# Mutating a nanobody against a bacterial Bro-N domain-containing protein

The surface covered by this nanobody was a largely hydrophobic patch of helices and strands on a bacterial Bro-N domain-containing protein, bordered by a pair of acidic residues and the last glutamine of the chain. All structures, gains, losses and unchanged outcomes described here came from computation, not measurement.

Target sequence: MVDKPNKLIVFQSKEIRRIWHEDEWYYSVVDIVAALTDSTNPRDYWYKMKIRVKEEDGFEPSTVCRQLKVEAPDGKMRATDCSNTEGVLRIIQ

Starting nanobody: QVQLVESGGGLVQAEGSLRLSCLVSGDVRFLIDIGWYRQAPGKQREFVARIRLLEPIEYADSVRGRFTISKDNSKKTLYLQMGSLQPEDTAVYYCRLGGKGDYWGQGTQVTVSS

Co-folded model of the target and the binder:
Amino acid sequence: MVDKPNKLIVFQSKEIRRIWHEDEWYYSVVDIVAALTDSTNPRDYWYKMKIRVKEEDGFEPSTVCRQLKVEAPDGKMRATDCSNTEGVLRIIQ
Amino acid sequence: QVQLVESGGGLVQAEGSLRLSCLVSGDVRFLIDIGWYRQAPGKQREFVARIRLLEPIEYADSVRGRFTISKDNSKKTLYLQMGSLQPEDTAVYYCRLGGKGDYWGQGTQVTVSS
Repeated sequence: MVDKPNKLIVFQSKEIRRIWHEDEWYYSVVDIVAALTDSTNPRDYWYKMKIRVKEEDGFEPSTVCRQLKVEAPDGKMRATDCSNTEGVLRIIQ
Repeated sequence: QVQLVESGGGLVQAEGSLRLSCLVSGDVRFLIDIGWYRQAPGKQREFVARIRLLEPIEYADSVRGRFTISKDNSKKTLYLQMGSLQPEDTAVYYCRLGGKGDYWGQGTQVTVSS
């Protein structure tokens, strides 16, 4: 039985990592991109997307992101870009 | 600016199937906060199905199990696969995009004959 309380949710049939930070949930942006795009390389997609959003909108996605530690597949905690729901909406819309 | 154009409606016999499409154009990166509504003659517009960020896909009780919402982000197209159609499903079907704005398509007519 896999223990996933509060750290993992399912969105569009994909698992999204999250962490409670500053009284709200922050979500792994790479995991959201993976769910939205079905990309085989969501980390690369996210990297390119950050550049594209800045060029198109003049908005730096990093301003709504935090480097927060979430569990990697190997079980280690690693920092990755995370954002709250509002920040994710600013990035993807 | 964003525009939504529905297509795929028509006349179909009861128990038949149709697939509706909604093509989204303009400044939209991903199809999220997007869904289908319908309006039968003399009735108020009602919710059918929608996709929202970080939520399970939602369906109206009257269509659950018969209709399937889906999307293809690369084609900027939202779909509604309608199965086991009944005369009560006769309506104009509208695509709606929420979020920063509130955008609606012109609608596509679905008529289910017995």

Numbering runs sequentially along each chain, without an antibody scheme. In the binder's CDR1, R29 formed salt bridges with target E56 and D57, F30 lay among target L36, T37, Y45, M49 and I92, and I32 touched target F11 and I92. L53 and L54 of CDR2 covered the area around target F11, and K100 of CDR3 rested against target Q93.

Candidate 1. L54F/G99W/K100R lowered predicted affinity relative to the starting design. Binder L54 had contacted target F11, Y27 and I32, but the candidate could not be placed reliably. The added aromatic bulk may have fitted poorly, although no single mutation could be blamed.

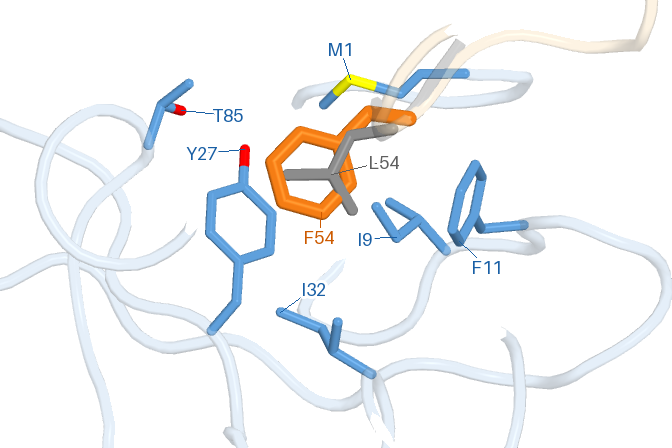
L54F near target F11, Y27 and I32, with the old side chain gray, the new one orange and target residues blue. The close-ups each come from a single predicted structure, whose polar contacts are dashed; some don't hold up in repeat predictions, and the text doesn't count them.

Candidate 2. With R29N/L53Y/L54H, predicted binding was far weaker. No dependable pose emerged. Plausibly, asparagine gave up the charge that paired with target E56 and D57, while more polar rings suited the hydrophobic patch less well than leucines.

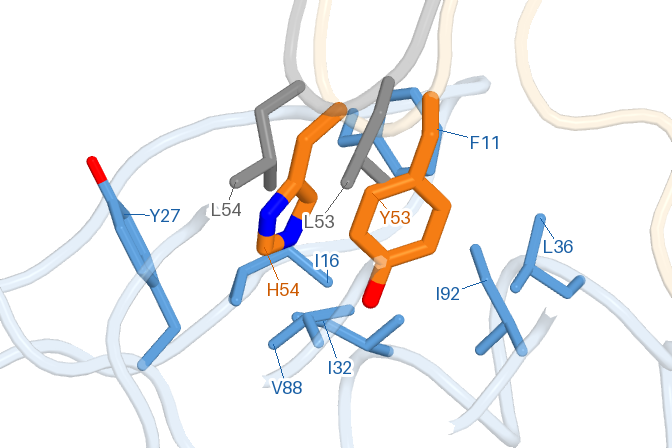
L53Y/L54H, overlaid on the earlier pose, with target F11, Y27, V88 and I92.

Candidate 3. K100R was predicted to improve binding. Lysine had contacted only target Q93, whereas arginine also reached L89 and R90 and made a backbone hydrogen bond to Q93. These gains apparently outweighed the nearby positive charge of target R90 and some losses elsewhere, including contacts with target I92. This became the best design so far and the basis for subsequent candidates.

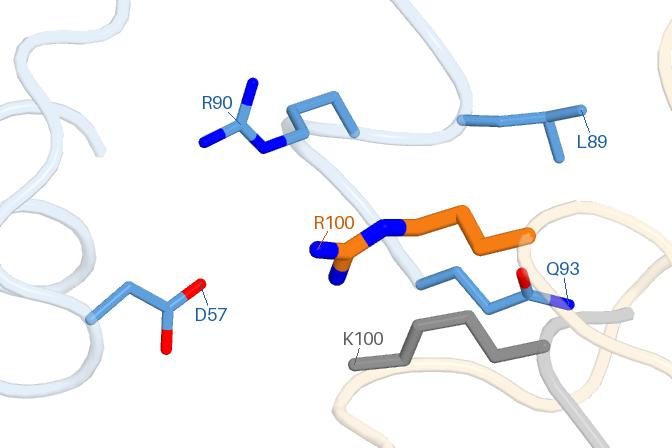
K100R with target D57, L89, R90 and Q93.

Candidate 4. The predicted effect of I32T in the binder was strongly negative. Threonine still touched target I92 but lost the contact with F11 and a backbone hydrogen bond to Q93. A smaller, polar side chain probably covered this nonpolar surface poorly.

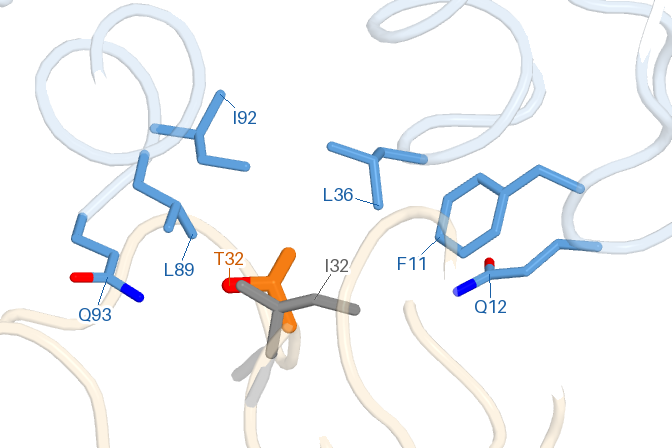
Binder I32T with target F11, I92 and Q93.

Candidate 5. V28T gave much lower predicted affinity. Valine had only grazed target Q93, and threonine made no lasting contact, so direct interactions explained little. The effect may have traveled through the loop, since binder F30 and I32 lost backbone hydrogen bonds to the target, and the latter also left target F11.

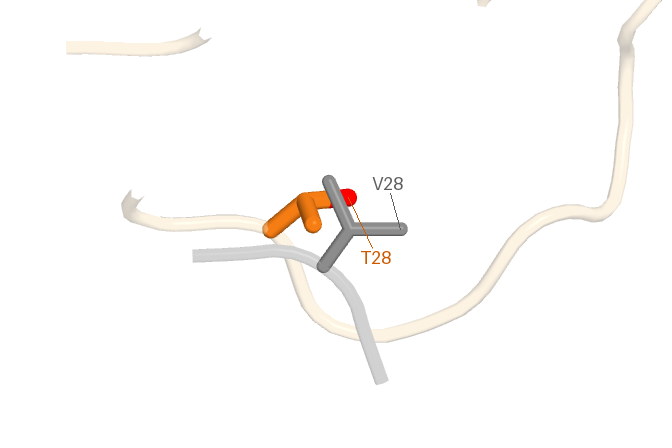
V28T, with the old binder overlaid on the new pose and no target residue near enough to draw.

Candidate 6. V28Q/R52I/L54M left predicted binding about the same. In a shifted pose, methionine retained target F11, Y27 and I32 and exchanged I16 for I9, while the other new residues stayed peripheral. Extra packing by binder I32 and L53 may have offset the loss of the salt bridge to target D57. These mutations were not kept.

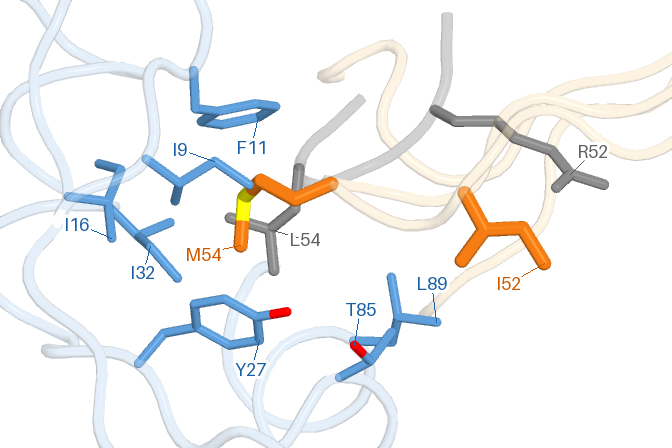
R52I/L54M with target I9, F11, Y27, T85 and L89.

Candidate 7. L53I was predicted to impair binding severely. Leucine had nestled against target F11, V88 and L89, and its isomer yielded no reliable pose. Because isoleucine is similarly hydrophobic but branches closer to the backbone, shape probably mattered here.

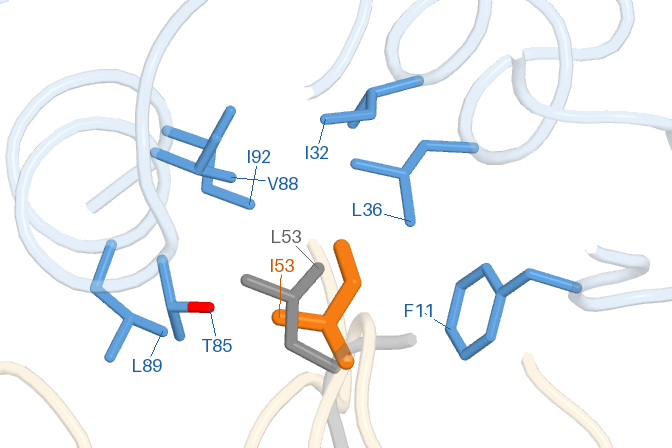
L53I with target F11, V88 and L89.

Candidate 8. After F30S, predicted affinity was far lower, and the binder's placement became uncertain. Serine was presumably too small and polar to replace a ring that had spanned target L36, T37, Y45, M49 and I92.

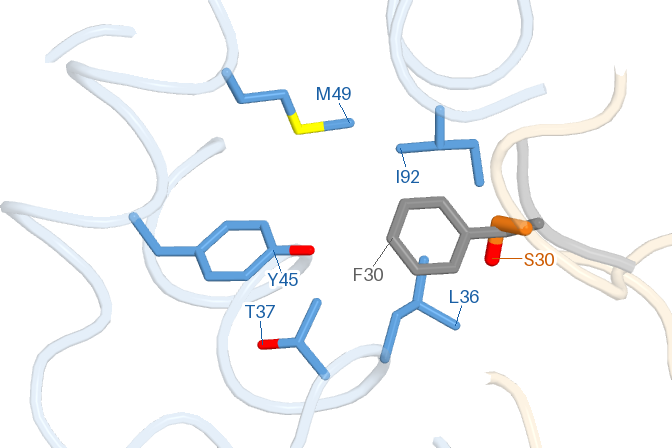
F30S with target L36, T37, Y45, M49 and I92.

Candidate 9. F30Y/R52L/L97F had a large negative predicted effect. Tyrosine kept most of the ring contacts and hydrogen-bonded to target Y45, but binder R29 lost its hold on target V53 and I91, and binder I32 left target F11. Binder positions 52 and 97 had little contact before or after, although indirect effects could not be excluded.

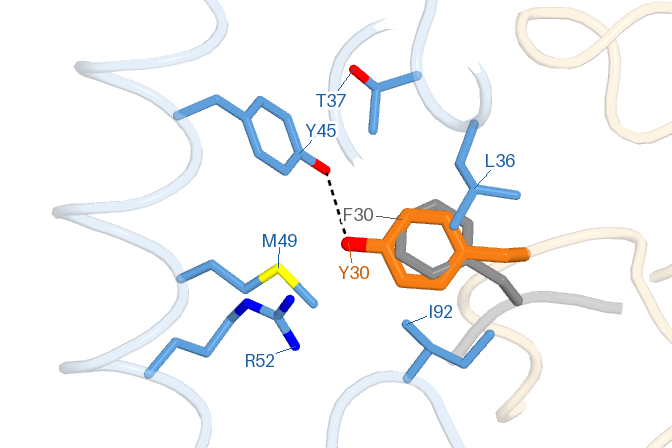
F30Y with target L36, Y45, M49 and I92.

Candidate 10. L54P made predicted binding weaker. Proline kept target Y27 and I32 but traded F11 and I16 for T85 and V88, and binder F30 lost its backbone hydrogen bond to target I92. The constrained proline backbone may have changed how the loops sat.

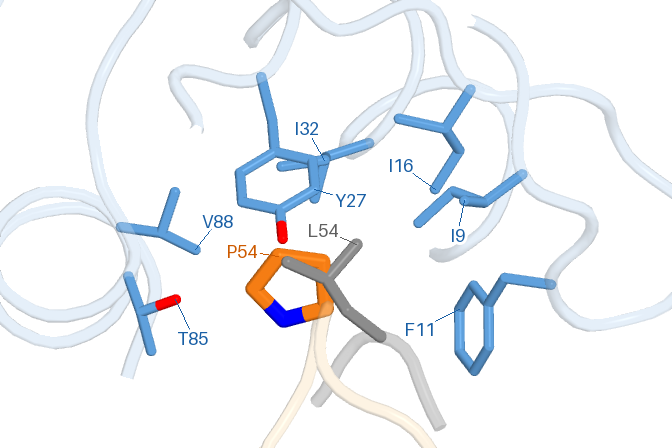
L54P with target F11, I16, Y27, T85 and V88.

Candidate 11. For R52W in the binder, predicted affinity was much lower. Arginine had scarcely brushed target F11, and the candidate had no trustworthy pose, so contacts offered no explanation. A bulky ring might have disturbed the neighboring CDR2 leucines.

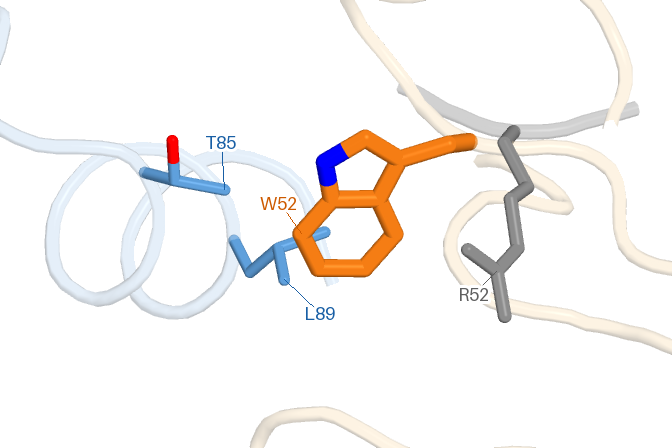
Binder R52W with target T85 and L89.

Candidate 12. R100P was predicted to impair binding greatly. Proline lost arginine's contacts with target L89 and R90 and only skimmed Q93. Backbone hydrogen bonds disappeared both here and in CDR1, perhaps because proline, which lacks an amide hydrogen, unsettled the network holding the end of the target chain.

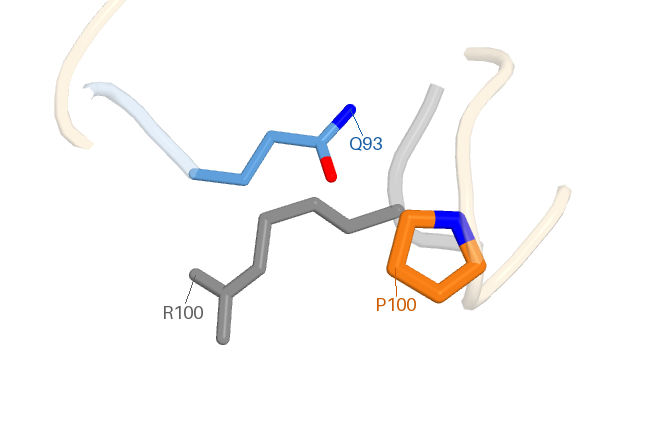
R100P with target Q93, the old binder overlaid on the new pose.

Candidate 13. R29Y/F30W/L97F produced far weaker predicted binding. Tyrosine leaned on target R52 but gave up the salt bridges to E56 and D57. Tryptophan kept phenylalanine's neighbors without the backbone hydrogen bond to target I92, and binder F97 found no stable partner. Lost polar interactions were a likely cause, though the mutations were not separated.

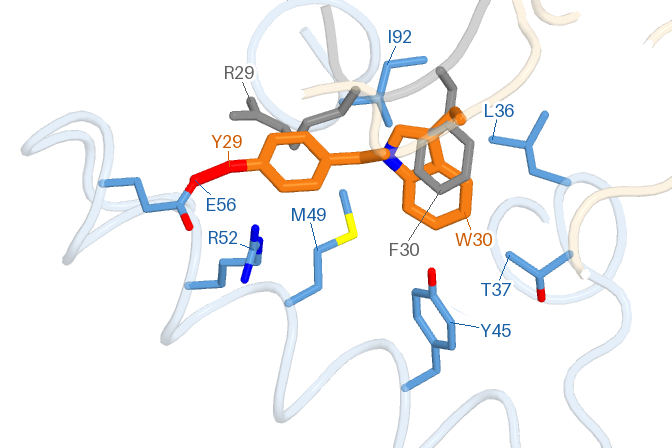
R29Y/F30W with target Y45, M49, R52, E56 and I92.

Candidate 14. The predicted effect of R29Y/F30E/G98L was strongly negative, and no convincing pose was found. Possible causes included removing the salt bridges, placing a charge on a hydrophobic surface, and crowding the backbone that had bonded to target Q93.

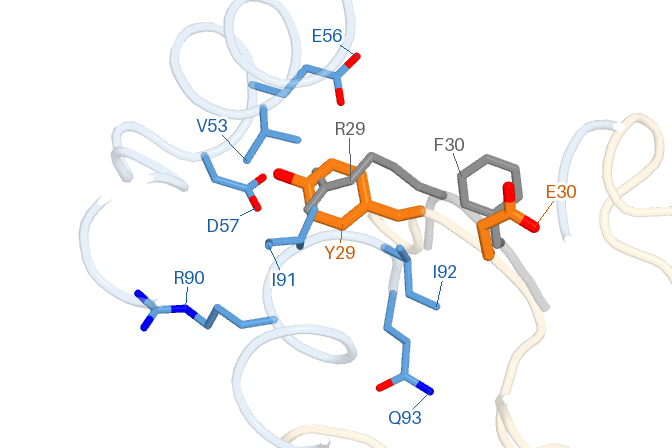
R29Y/F30E, overlaid on the earlier pose, with target V53, E56, D57 and I92.

Candidate 15. G98S left predicted affinity essentially unchanged. Serine preserved the backbone hydrogen bond to target Q93, suggesting room for a small side chain, although binder R100 lost contact with target L89. The K100R single mutant remained the best design so far.

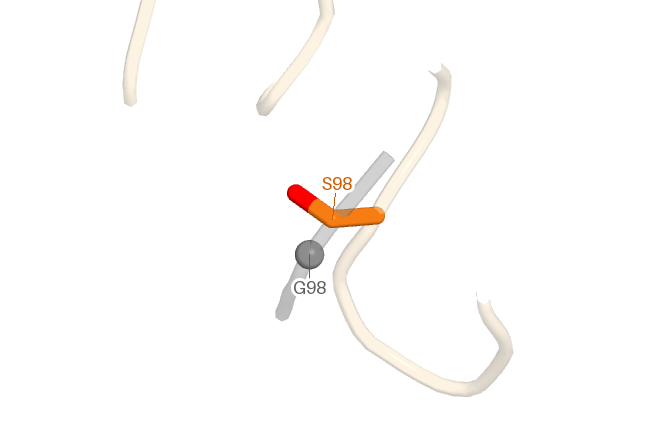
G98S, with no target residue near enough to draw.

Candidate 16. V28T/L31V/I34M gave higher predicted affinity and was kept. Binder I34 had lacked a consistent partner, whereas methionine reached target F11 and Q12. Binder T28 and V31 made only glancing contacts. The pose shifted, bringing binder R29 onto target T37 and away from D57, and giving binder F30 a backbone hydrogen bond to target L36. Methionine's reach may have helped, but the gain belonged to the combination, which included a mutation, V28T, that had been harmful alone.

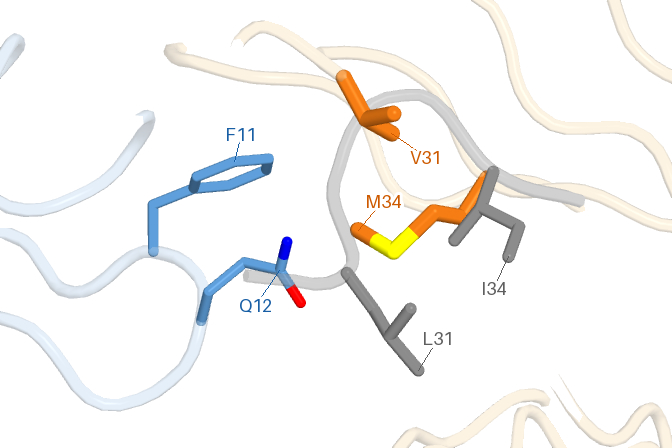
L31V/I34M with target F11 and Q12, the old binder overlaid on the new pose.

The best design overall carried V28T/L31V/I34M/K100R, and its predicted binding was far stronger than that of the starting nanobody. Its interface, modeled with moderate confidence, also included hydrogen bonds from framework K71 and N73 to the target loop bearing Q12 and S13.

Final nanobody: QVQLVESGGGLVQAEGSLRLSCLVSGDTRFVIDMGWYRQAPGKQREFVARIRLLEPIEYADSVRGRFTISKDNSKKTLYLQMGSLQPEDTAVYYCRLGGRGDYWGQGTQVTVSS

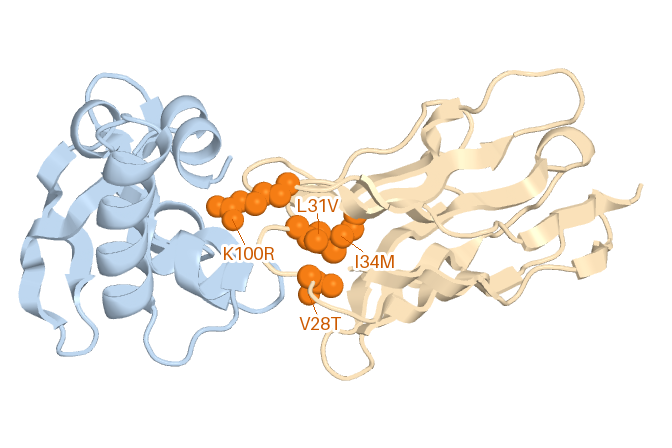
The final complex, with the target pale blue, the binder pale orange and side chains that differ from the start as orange spheres.

Against this target, the predictions favored a closely fitted hydrophobic core: phenylalanine at binder position 30 against target L36, Y45, M49 and I92, isoleucine at binder 32, and leucines at binder 53 and 54, with methionine tolerated at 54 in one combination. They favored arginine at binder 100 near target Q93, and methionine at binder 34 together with T28 and V31. Arginine at binder 29 was never replaced alone, and its salt bridges were absent from the final pose, so their importance remained uncertain. The changes to avoid, by these predictions, were small polar residues at binder 30 or 32, isoleucine at 53, tryptophan at 52, and proline at 54 or 100.